Our target was the polymerase nucleotidyl transferase domain-containing protein from Bacillota, possibly just one domain of it.

Target sequence: MAPSIDQIVKGISIVAQEYPIKKAELFGSLARGQGRPDSDVDLLVEFTTPRVSLLTLNGVKYRLEELLGTEVDVVHGPLPKSSILEIDKRISVYGA

Starting nanobody, numbered sequentially along the chain: QVQLVESGGGLVQAGDSLRLSCAASGLTSSDYSMGWFRQAPGREREFVASIIWSTNLTYGTDSVKGRFAISRDNAKNTMYLQMNSLKPEDTAVYYCAADRLENFTSGYDYWGQGTQVTVSS

This is the structural model for those sequences.
């Protein structure tokens, strides 16, 4: 089952105590209210440092998957100007 | 022992405002999420808004975004829901709920008894 956005907010708040997350936004089908039972959680995540290791990115991903019980895709933000990823709806789930 | 007590509900006209309060006790030793849920007759209970106590991070559903604002008064251990531009579709029993983050669960473990909000057209 896809997690609610409230569950995502609670989960990311726990993970942010373990990893240097500055800000996170939900996008994709769950942000548009079009989630299905098998929908991924798509997150755009900025960190307190400009560069992060793959271990940090994977750590955030897997920790959230453990808490939320579903697949989580973490996109390292902010999006570069050249990005072809278009995000039409974002919901803040951590930070300002 | 955790106790949550809602207040502030009532009968109002469409377009009016109300402020709900949820006084909490028994939560002072850990970080927690508090939230508002509502249930209209014949419908399932639905999430309205939540706040992470330590960070003041809030989230509210699209149907209430821009109209409802959740907040807290840490000194009084009280969460609020400011409801503006009320519509008949907002008519429901409003419940406050709490969940300790150290014992993360998919839901909320503690619930108040609810307060009725009725919005006439």
């Amino acid at each position: 089952m896809a997690p609610s956005i409230d569950q995502i907010v609670k989960g990311i708040s726990i993970v942010a105590q373990e990893y240097p997350i500055k800000k996170a936004e939900l996008f994709g089908s769950l942000a548009r209210g079009q989630g299905r039972p098998d929908s991924d959680v798509d997150l755009l995540v900025e960190f307190t440092t400009p560069r992060v290791s793959l271990l940090t990115l994977n750590g955030v991903k897997y920790r959230l998957e453990e808490l939320l019980g579903t697949e989580v895709d973490v996109v390292h933000g902010p999006l570069p100007k050249s990005s072809i990823l278009e995000i039409d709806k974002r919901i803040s789930v951590y930070g300002a | 022992q955790v106790q949550l007590v809602e207040s502030g509900g009532g009968l109002v006209q469409a377009g009016d405002s109300l402020r709900l309060s949820c006084a909490a006790s028994g939560l002072t030793s850990s970080d927690y999420s508090m939230g508002w849920f509502r249930q209209a007759p014949g419908r399932e209970r639905e999430f309205v808004a939540s706040i992470i106590w330590s960070t003041n991070l809030t989230y509210g559903t699209d149907s209430v975004k821009g109209r409802f604002a959740i907040s807290r008064d840490n000194a009084k251990n009280t969460m609020y829901l400011q409801m503006n531009s009320l519509k008949p579709e907002d008519t429901a029993v409003y419940y406050c709920a709490a969940d300790r983050l150290e014992n993360f669960t998919s839901g909320y473990d503690y619930w108040g008894q609810g307060t009725q909000v009725t919005v006439s057209s």

Every structure and effect on binding here was computed, so each is a plausible guess that has not been measured.

Trial 1 made the edits Y59R in the binder's CDR2 and G107N in its CDR3, and the predicted interaction was undermined. Neither this variant nor the starting design could be placed reliably on the target, so there were no contacts to explain why.

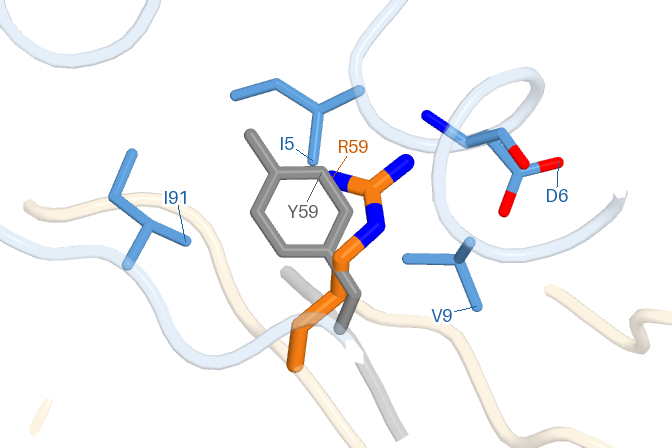
Y59R near target I5, D6, V9 and I91, with the old side chain gray, the new one orange and target residues blue. Here and below, any dashes link polar atoms that lie close in one sampled model; the description keeps to bonds found in a majority of the models.

In trial 2, the predicted effect of D99F and F104S was weaker binding. CDR3 traded an acid for an aromatic ring at one position and a ring for a small hydroxyl at another, but the binder's position remained uncertain.

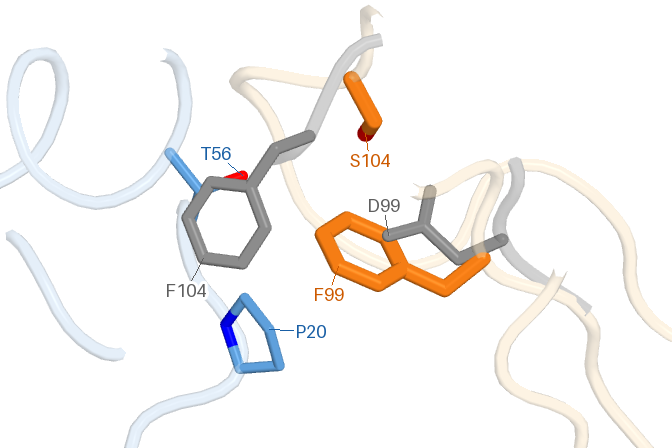
D99F and F104S near target P20 and T56, with the old binder laid onto the new pose.

When trial 3 introduced L101V and F104Y, binding was expected to weaken. These were conservative CDR3 edits, and with no dependable complex to inspect, the reason stayed unknown.

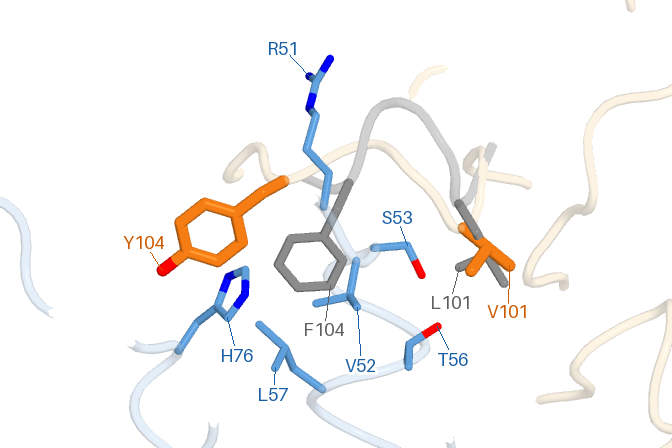
L101V and F104Y near target R51, V52, S53, T56, L57 and H76, with the old binder laid onto the new pose.

Once Y59W and T105D were made in trial 4, the modelled interaction suffered. A larger ring in CDR2 and a new acid in CDR3 left the binding site unresolved, and we still had the starting design.

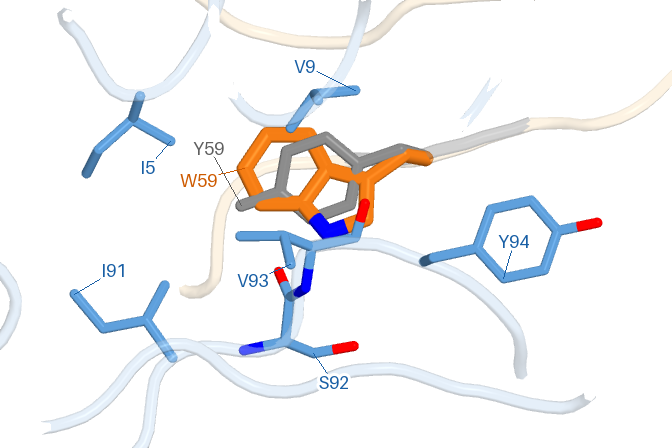
Y59W near target I5, V9 and I91 to Y94, with the old binder laid onto the new pose.

The expected effect of trial 5, N56G with S106D, was stronger binding, and the pair was carried forward. Now the binder had a definite place, against the helix near the target's N-terminus. Its D106, in CDR3, lay against target Q7 and hydrogen bonded to it through both backbone and side chain. A carboxylate is a natural partner for a glutamine amide. G56, in CDR2, made no consistent contact, though it may have helped by letting its loop bend.

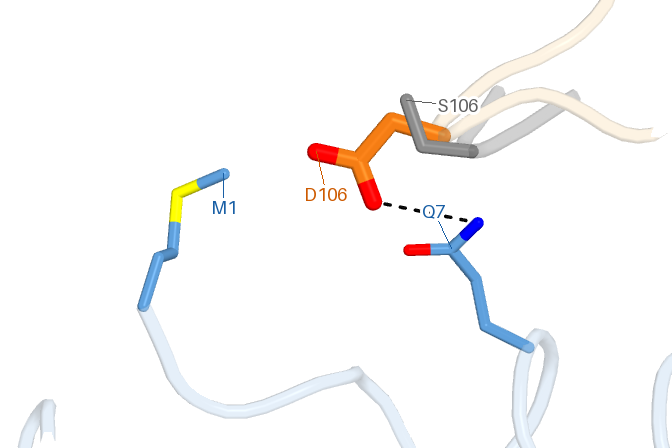
S106D with target M1 and Q7.

With G107F and Y108A introduced in trial 6, binding was predicted to weaken sharply. In the best design so far, the backbone of binder G107 hydrogen bonded to target K10, while binder Y108 leaned on target D6 and hydrogen bonded to it. The variant had no reliable placement, perhaps because alanine could not reach D6 or phenylalanine distorted the loop.

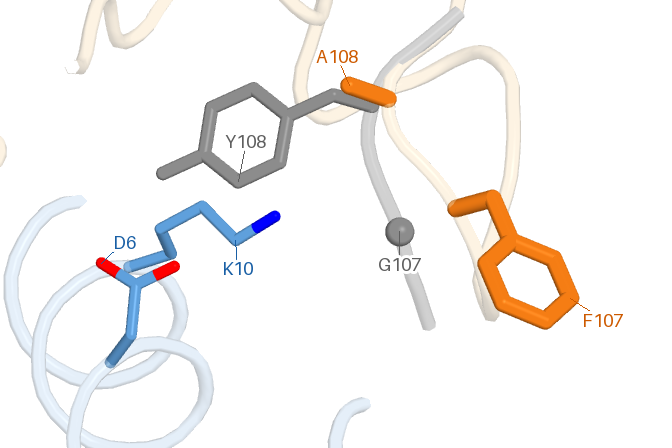
G107F and Y108A near target D6 and K10, with the variant laid onto the earlier pose.

Trial 7 made S54D and L101F, and the computed interaction was badly undermined. Binder S54, in CDR2, had had no lasting contact, whereas L101 had rested against target K10 and I14. The complex became uncertain. A rigid ring may have fitted less well than leucine, but the added charge could also have mattered.

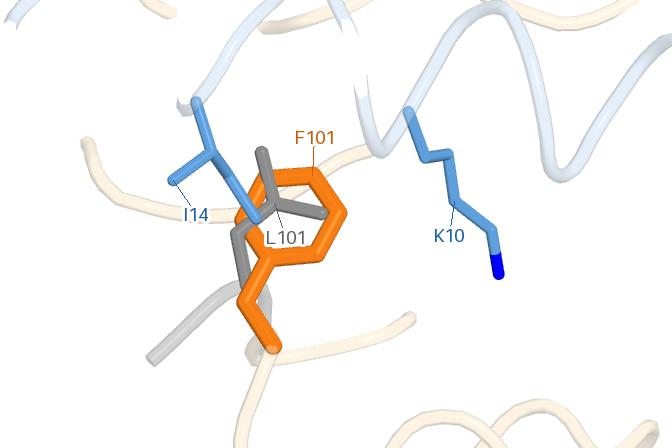
L101F near target K10 and I14, with the variant laid onto the earlier pose.

In trial 8, the predicted effect of S33I and S50E was much weaker binding. Binder S33, in CDR1, had touched target K10, and S50, in CDR2, had hydrogen bonded to target D6. No trustworthy pose survived. Putting a glutamate beside that aspartate plausibly brought two negative charges too close.

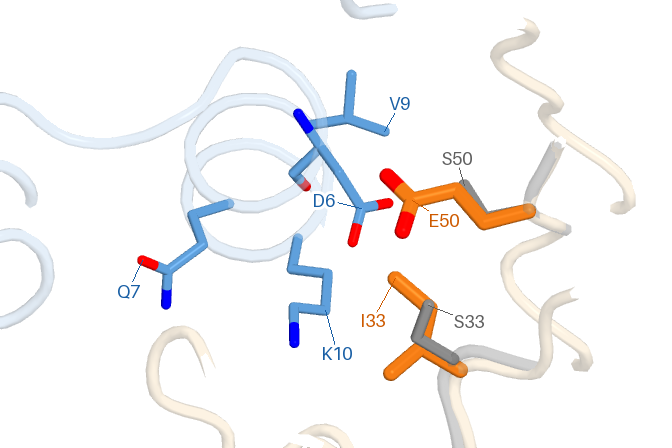
S33I and S50E near target D6, Q7, V9 and K10, with the variant laid onto the earlier pose.

When trial 9 introduced T105G and D106N, binding was expected to fall steeply. Binder T105 had only grazed target Q7 and K10, while D106 had held Q7. The variant's placement was unreliable. Asparagine keeps aspartate's shape but is a weaker hydrogen bond acceptor, and glycine may have loosened the loop.

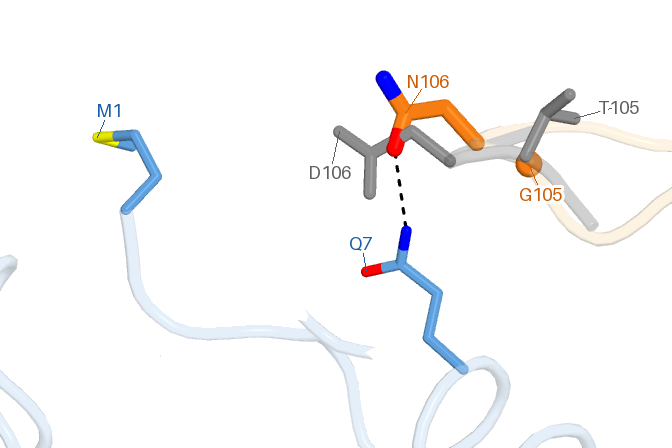
T105G and D106N with target M1 and Q7.

Once F104T and Y108I were made in trial 10, the predicted interaction was greatly weakened. Binder F104 had spread across target K10, G11, I14, L67 and L68, a largely nonpolar patch, and Y108 had bonded to target D6. The pose was lost, possibly because threonine was too short and polar, or because isoleucine had no hydroxyl to offer.

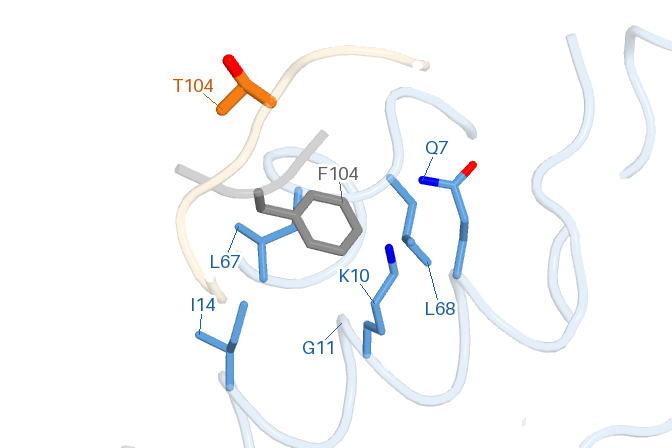
F104T near target Q7, K10, G11, I14, L67 and L68, with the variant laid onto the earlier pose.

The computed effect of trial 11, S33L with L57F, was stronger binding, and both edits were kept. Binder L33 reached target D6 as well as K10. In CDR2, L57 had touched only target V93 and Y94, but F57 also covered V9, S92 and G95, its broad ring spanning helix and strand.

Elsewhere, the backbones of binder N103 and F104 gained hydrogen bonds to target K10 and Q7, respectively, and L101 reached target S13. Binder F47 and S50 let go of D6, and I52 left S13. The added nonpolar coverage and backbone bonds presumably outweighed those losses.

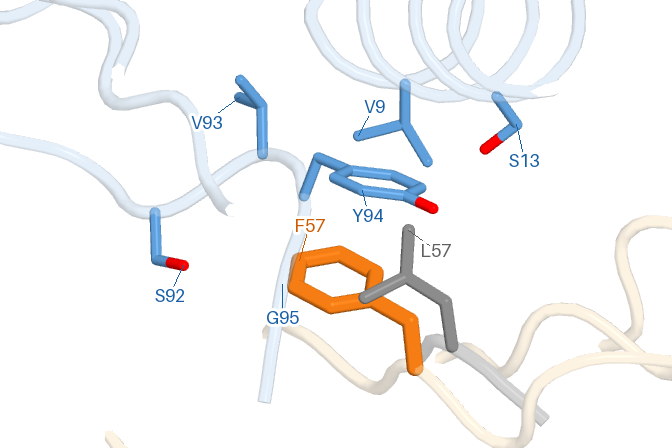
L57F with target V9, S13 and S92 to G95.

With Y59K and L101N introduced in trial 12, modelled binding weakened severely, and the best design so far remained that of trial 11. Binder Y59 had lain against target I5, and L101 against target K10, S13 and I14. The variant found no convincing position. A charge and a polar amide were probably poor company for those isoleucines.

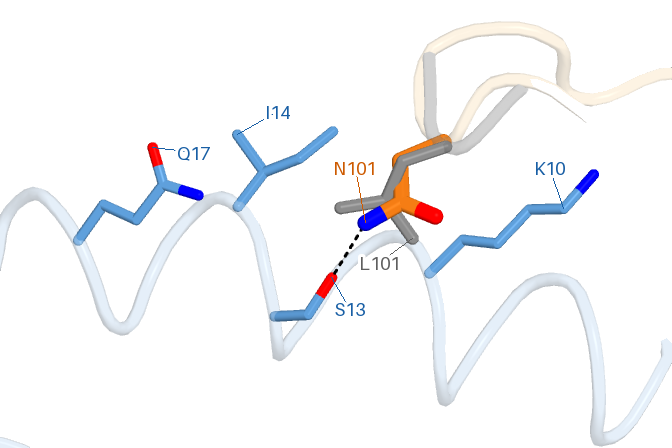
L101N with target K10, S13, I14 and Q17.

Trial 13 made D106I and Y108F, and the predicted interaction was heavily undermined, with no dependable pose. Binder D106 had hydrogen bonded to target Q7, which an isoleucine side chain cannot do. Y108 by then only brushed target D6, so the lost carboxylate was the likelier cause.

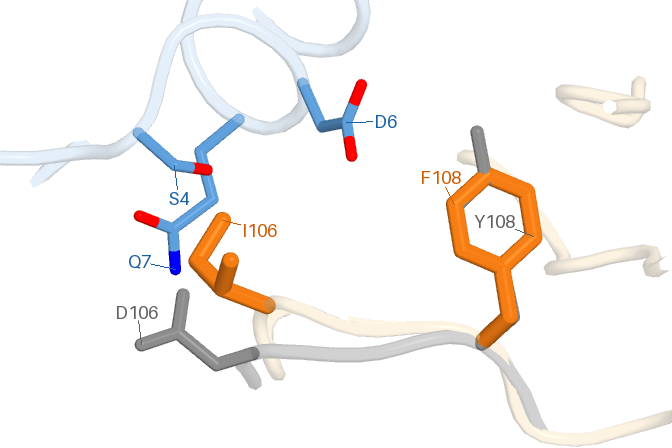
D106I and Y108F near target S4, D6 and Q7, with the variant laid onto the earlier pose.

In trial 14, the predicted effect of I52V and F104M was much stronger binding, and this became the best design so far. Binder I52, in CDR2, had pressed against target V9, whereas V52 merely skimmed V9 and S13. M104 kept the backbone bond to target Q7 and stayed against Q7 and K10, but gave up G11, I14, L67 and L68. Binder L101 also lost target S13.

So the interface shrank, and the contacts did not explain the gain. A smaller valine or a flexible methionine may have relieved crowding.

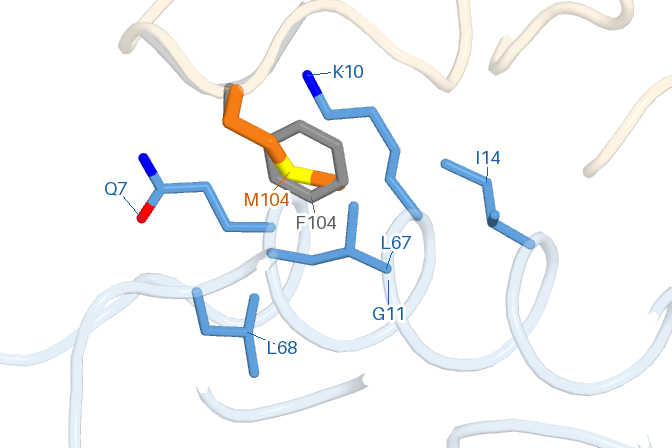
F104M with target Q7, K10, G11, I14, L67 and L68.

When trial 15 introduced F57T and M104V, binding was expected to weaken greatly. Binder T57 hydrogen bonded to the backbone of target G95 and still touched Y94, but lost V9, S92 and V93. V104 kept its backbone bond to target Q7 and its contact with K10, and reached L67 and L68. Binder Y59, N103 and D106 all lost hydrogen bonds, while T105 gained one. The new contacts apparently could not replace the ring's coverage and the lost bonds.

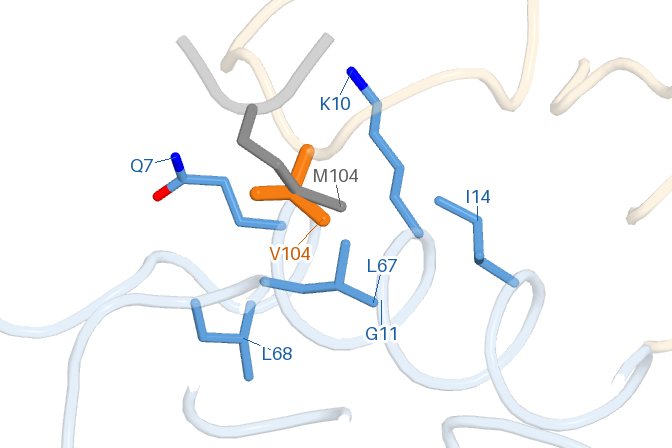
M104V with target Q7, K10, G11, I14, L67 and L68.

Once D106E and Y108W were made in trial 16, the computed interaction was weakened. Binder E106 kept the charge but lost the hydrogen bond to target Q7, suggesting that length mattered too. W108 lay against target D6 and hydrogen bonded to it, where tyrosine had hardly touched. Meanwhile binder Y59 lost its own bond to D6 and its contact with target V9, shifting toward I91.

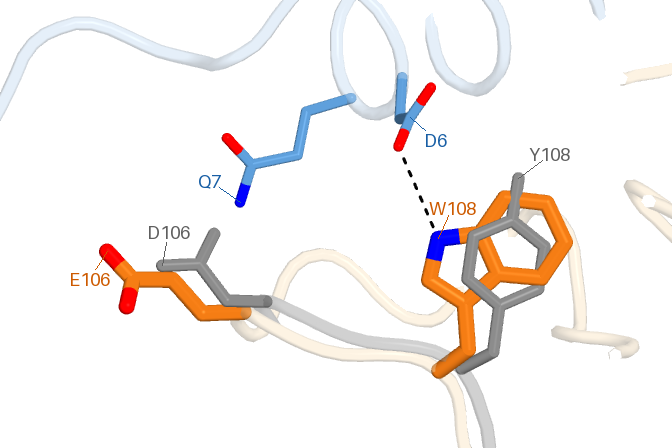
D106E and Y108W with target D6 and Q7.

The expected effect of trial 17, Y59F with D99Q, was far weaker binding. Binder F59 still covered target I5 and V9, but had no hydroxyl for D6. Q99 offered target K10 a neutral hydrogen bond where D99 had formed a salt bridge. Binder D106 also lost its bond to Q7, although T105 gained a backbone bond to K10. These polar anchors seemed to matter, at least collectively.

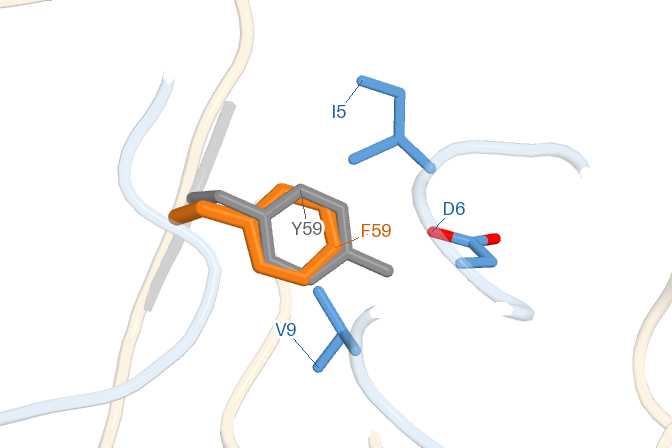
Y59F with target I5, D6 and V9.

With L33Y and L101Q introduced in trial 18, predicted binding dropped sharply. Binder Y33 hydrogen bonded to target S13 and the backbone of K10, but left D6. Q101 kept target I14 and lost K10. Binder F47 and S50 returned to D6, while Y59 and N103 lost their hydrogen bonds. The two leucines may have been better at cradling the lysine's hydrocarbon stem.

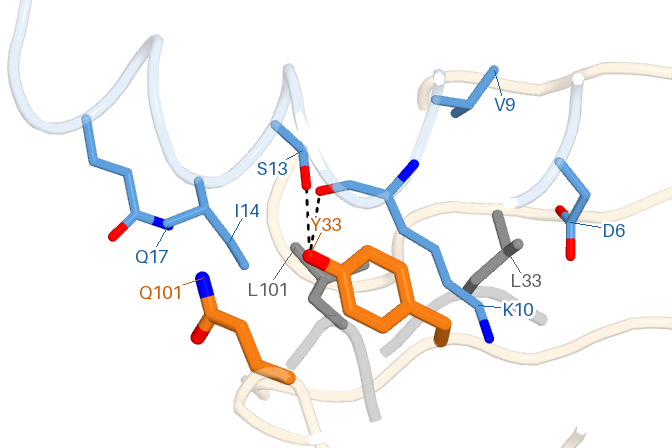
L33Y and L101Q with target D6, V9, K10, S13, I14 and Q17.

Trial 19 made L33I and L101K, and the modelled interaction was badly undermined. Binder I33 held target K10 but lost D6. K101 touched target I14 but left K10, perhaps repelled by its like charge. Again binder F47 and S50 met D6 while Y59 lost its bond there, this time losing V9 too.

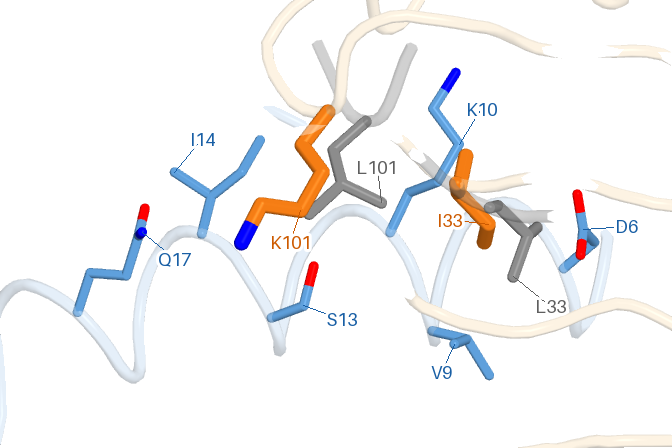
L33I and L101K with target D6, V9, K10, S13, I14 and Q17.

The best design overall was therefore that of trial 14, carrying S33L, I52V, N56G, L57F, F104M and S106D. It had a confidently modelled interface and was predicted to bind far better than the start.

Final sequence: QVQLVESGGGLVQAGDSLRLSCAASGLTSSDYLMGWFRQAPGREREFVASIVWSTGFTYGTDSVKGRFAISRDNAKNTMYLQMNSLKPEDTAVYYCAADRLENMTDGYDYWGQGTQVTVSS

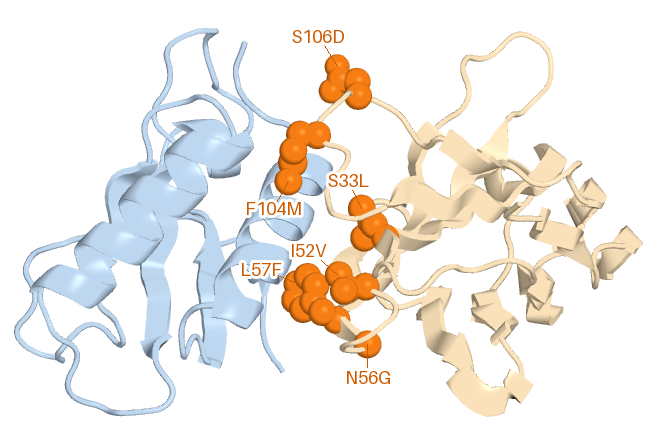
The whole final complex, with the target pale blue, the binder pale orange and side chains that differ from the start as orange spheres.

So what did this target want? Edits always came in pairs, so single preferences remained inferences, but the predictions favored a binder built around target K10. Binder D99 paired with its charge, the N103 backbone hydrogen bonded to it, and nonpolar L33, L101 and M104 surrounded it, with L101 also covering target I14. Target Q7 suited a short acid at binder position 106 and a backbone bond from 104. Tyrosine at 59 covered target I5 and V9 while bonding to D6, and phenylalanine at 57 bridged target V9 and the stretch from S92 to G95.

The predictions argued against polar or charged replacements for L101, short beta-branched residues at 57 and 104, a glutamate at 50, neutralizing D99 or D106, and removing the Y59 hydroxyl. They favored keeping these anchors together over simply adding contacts.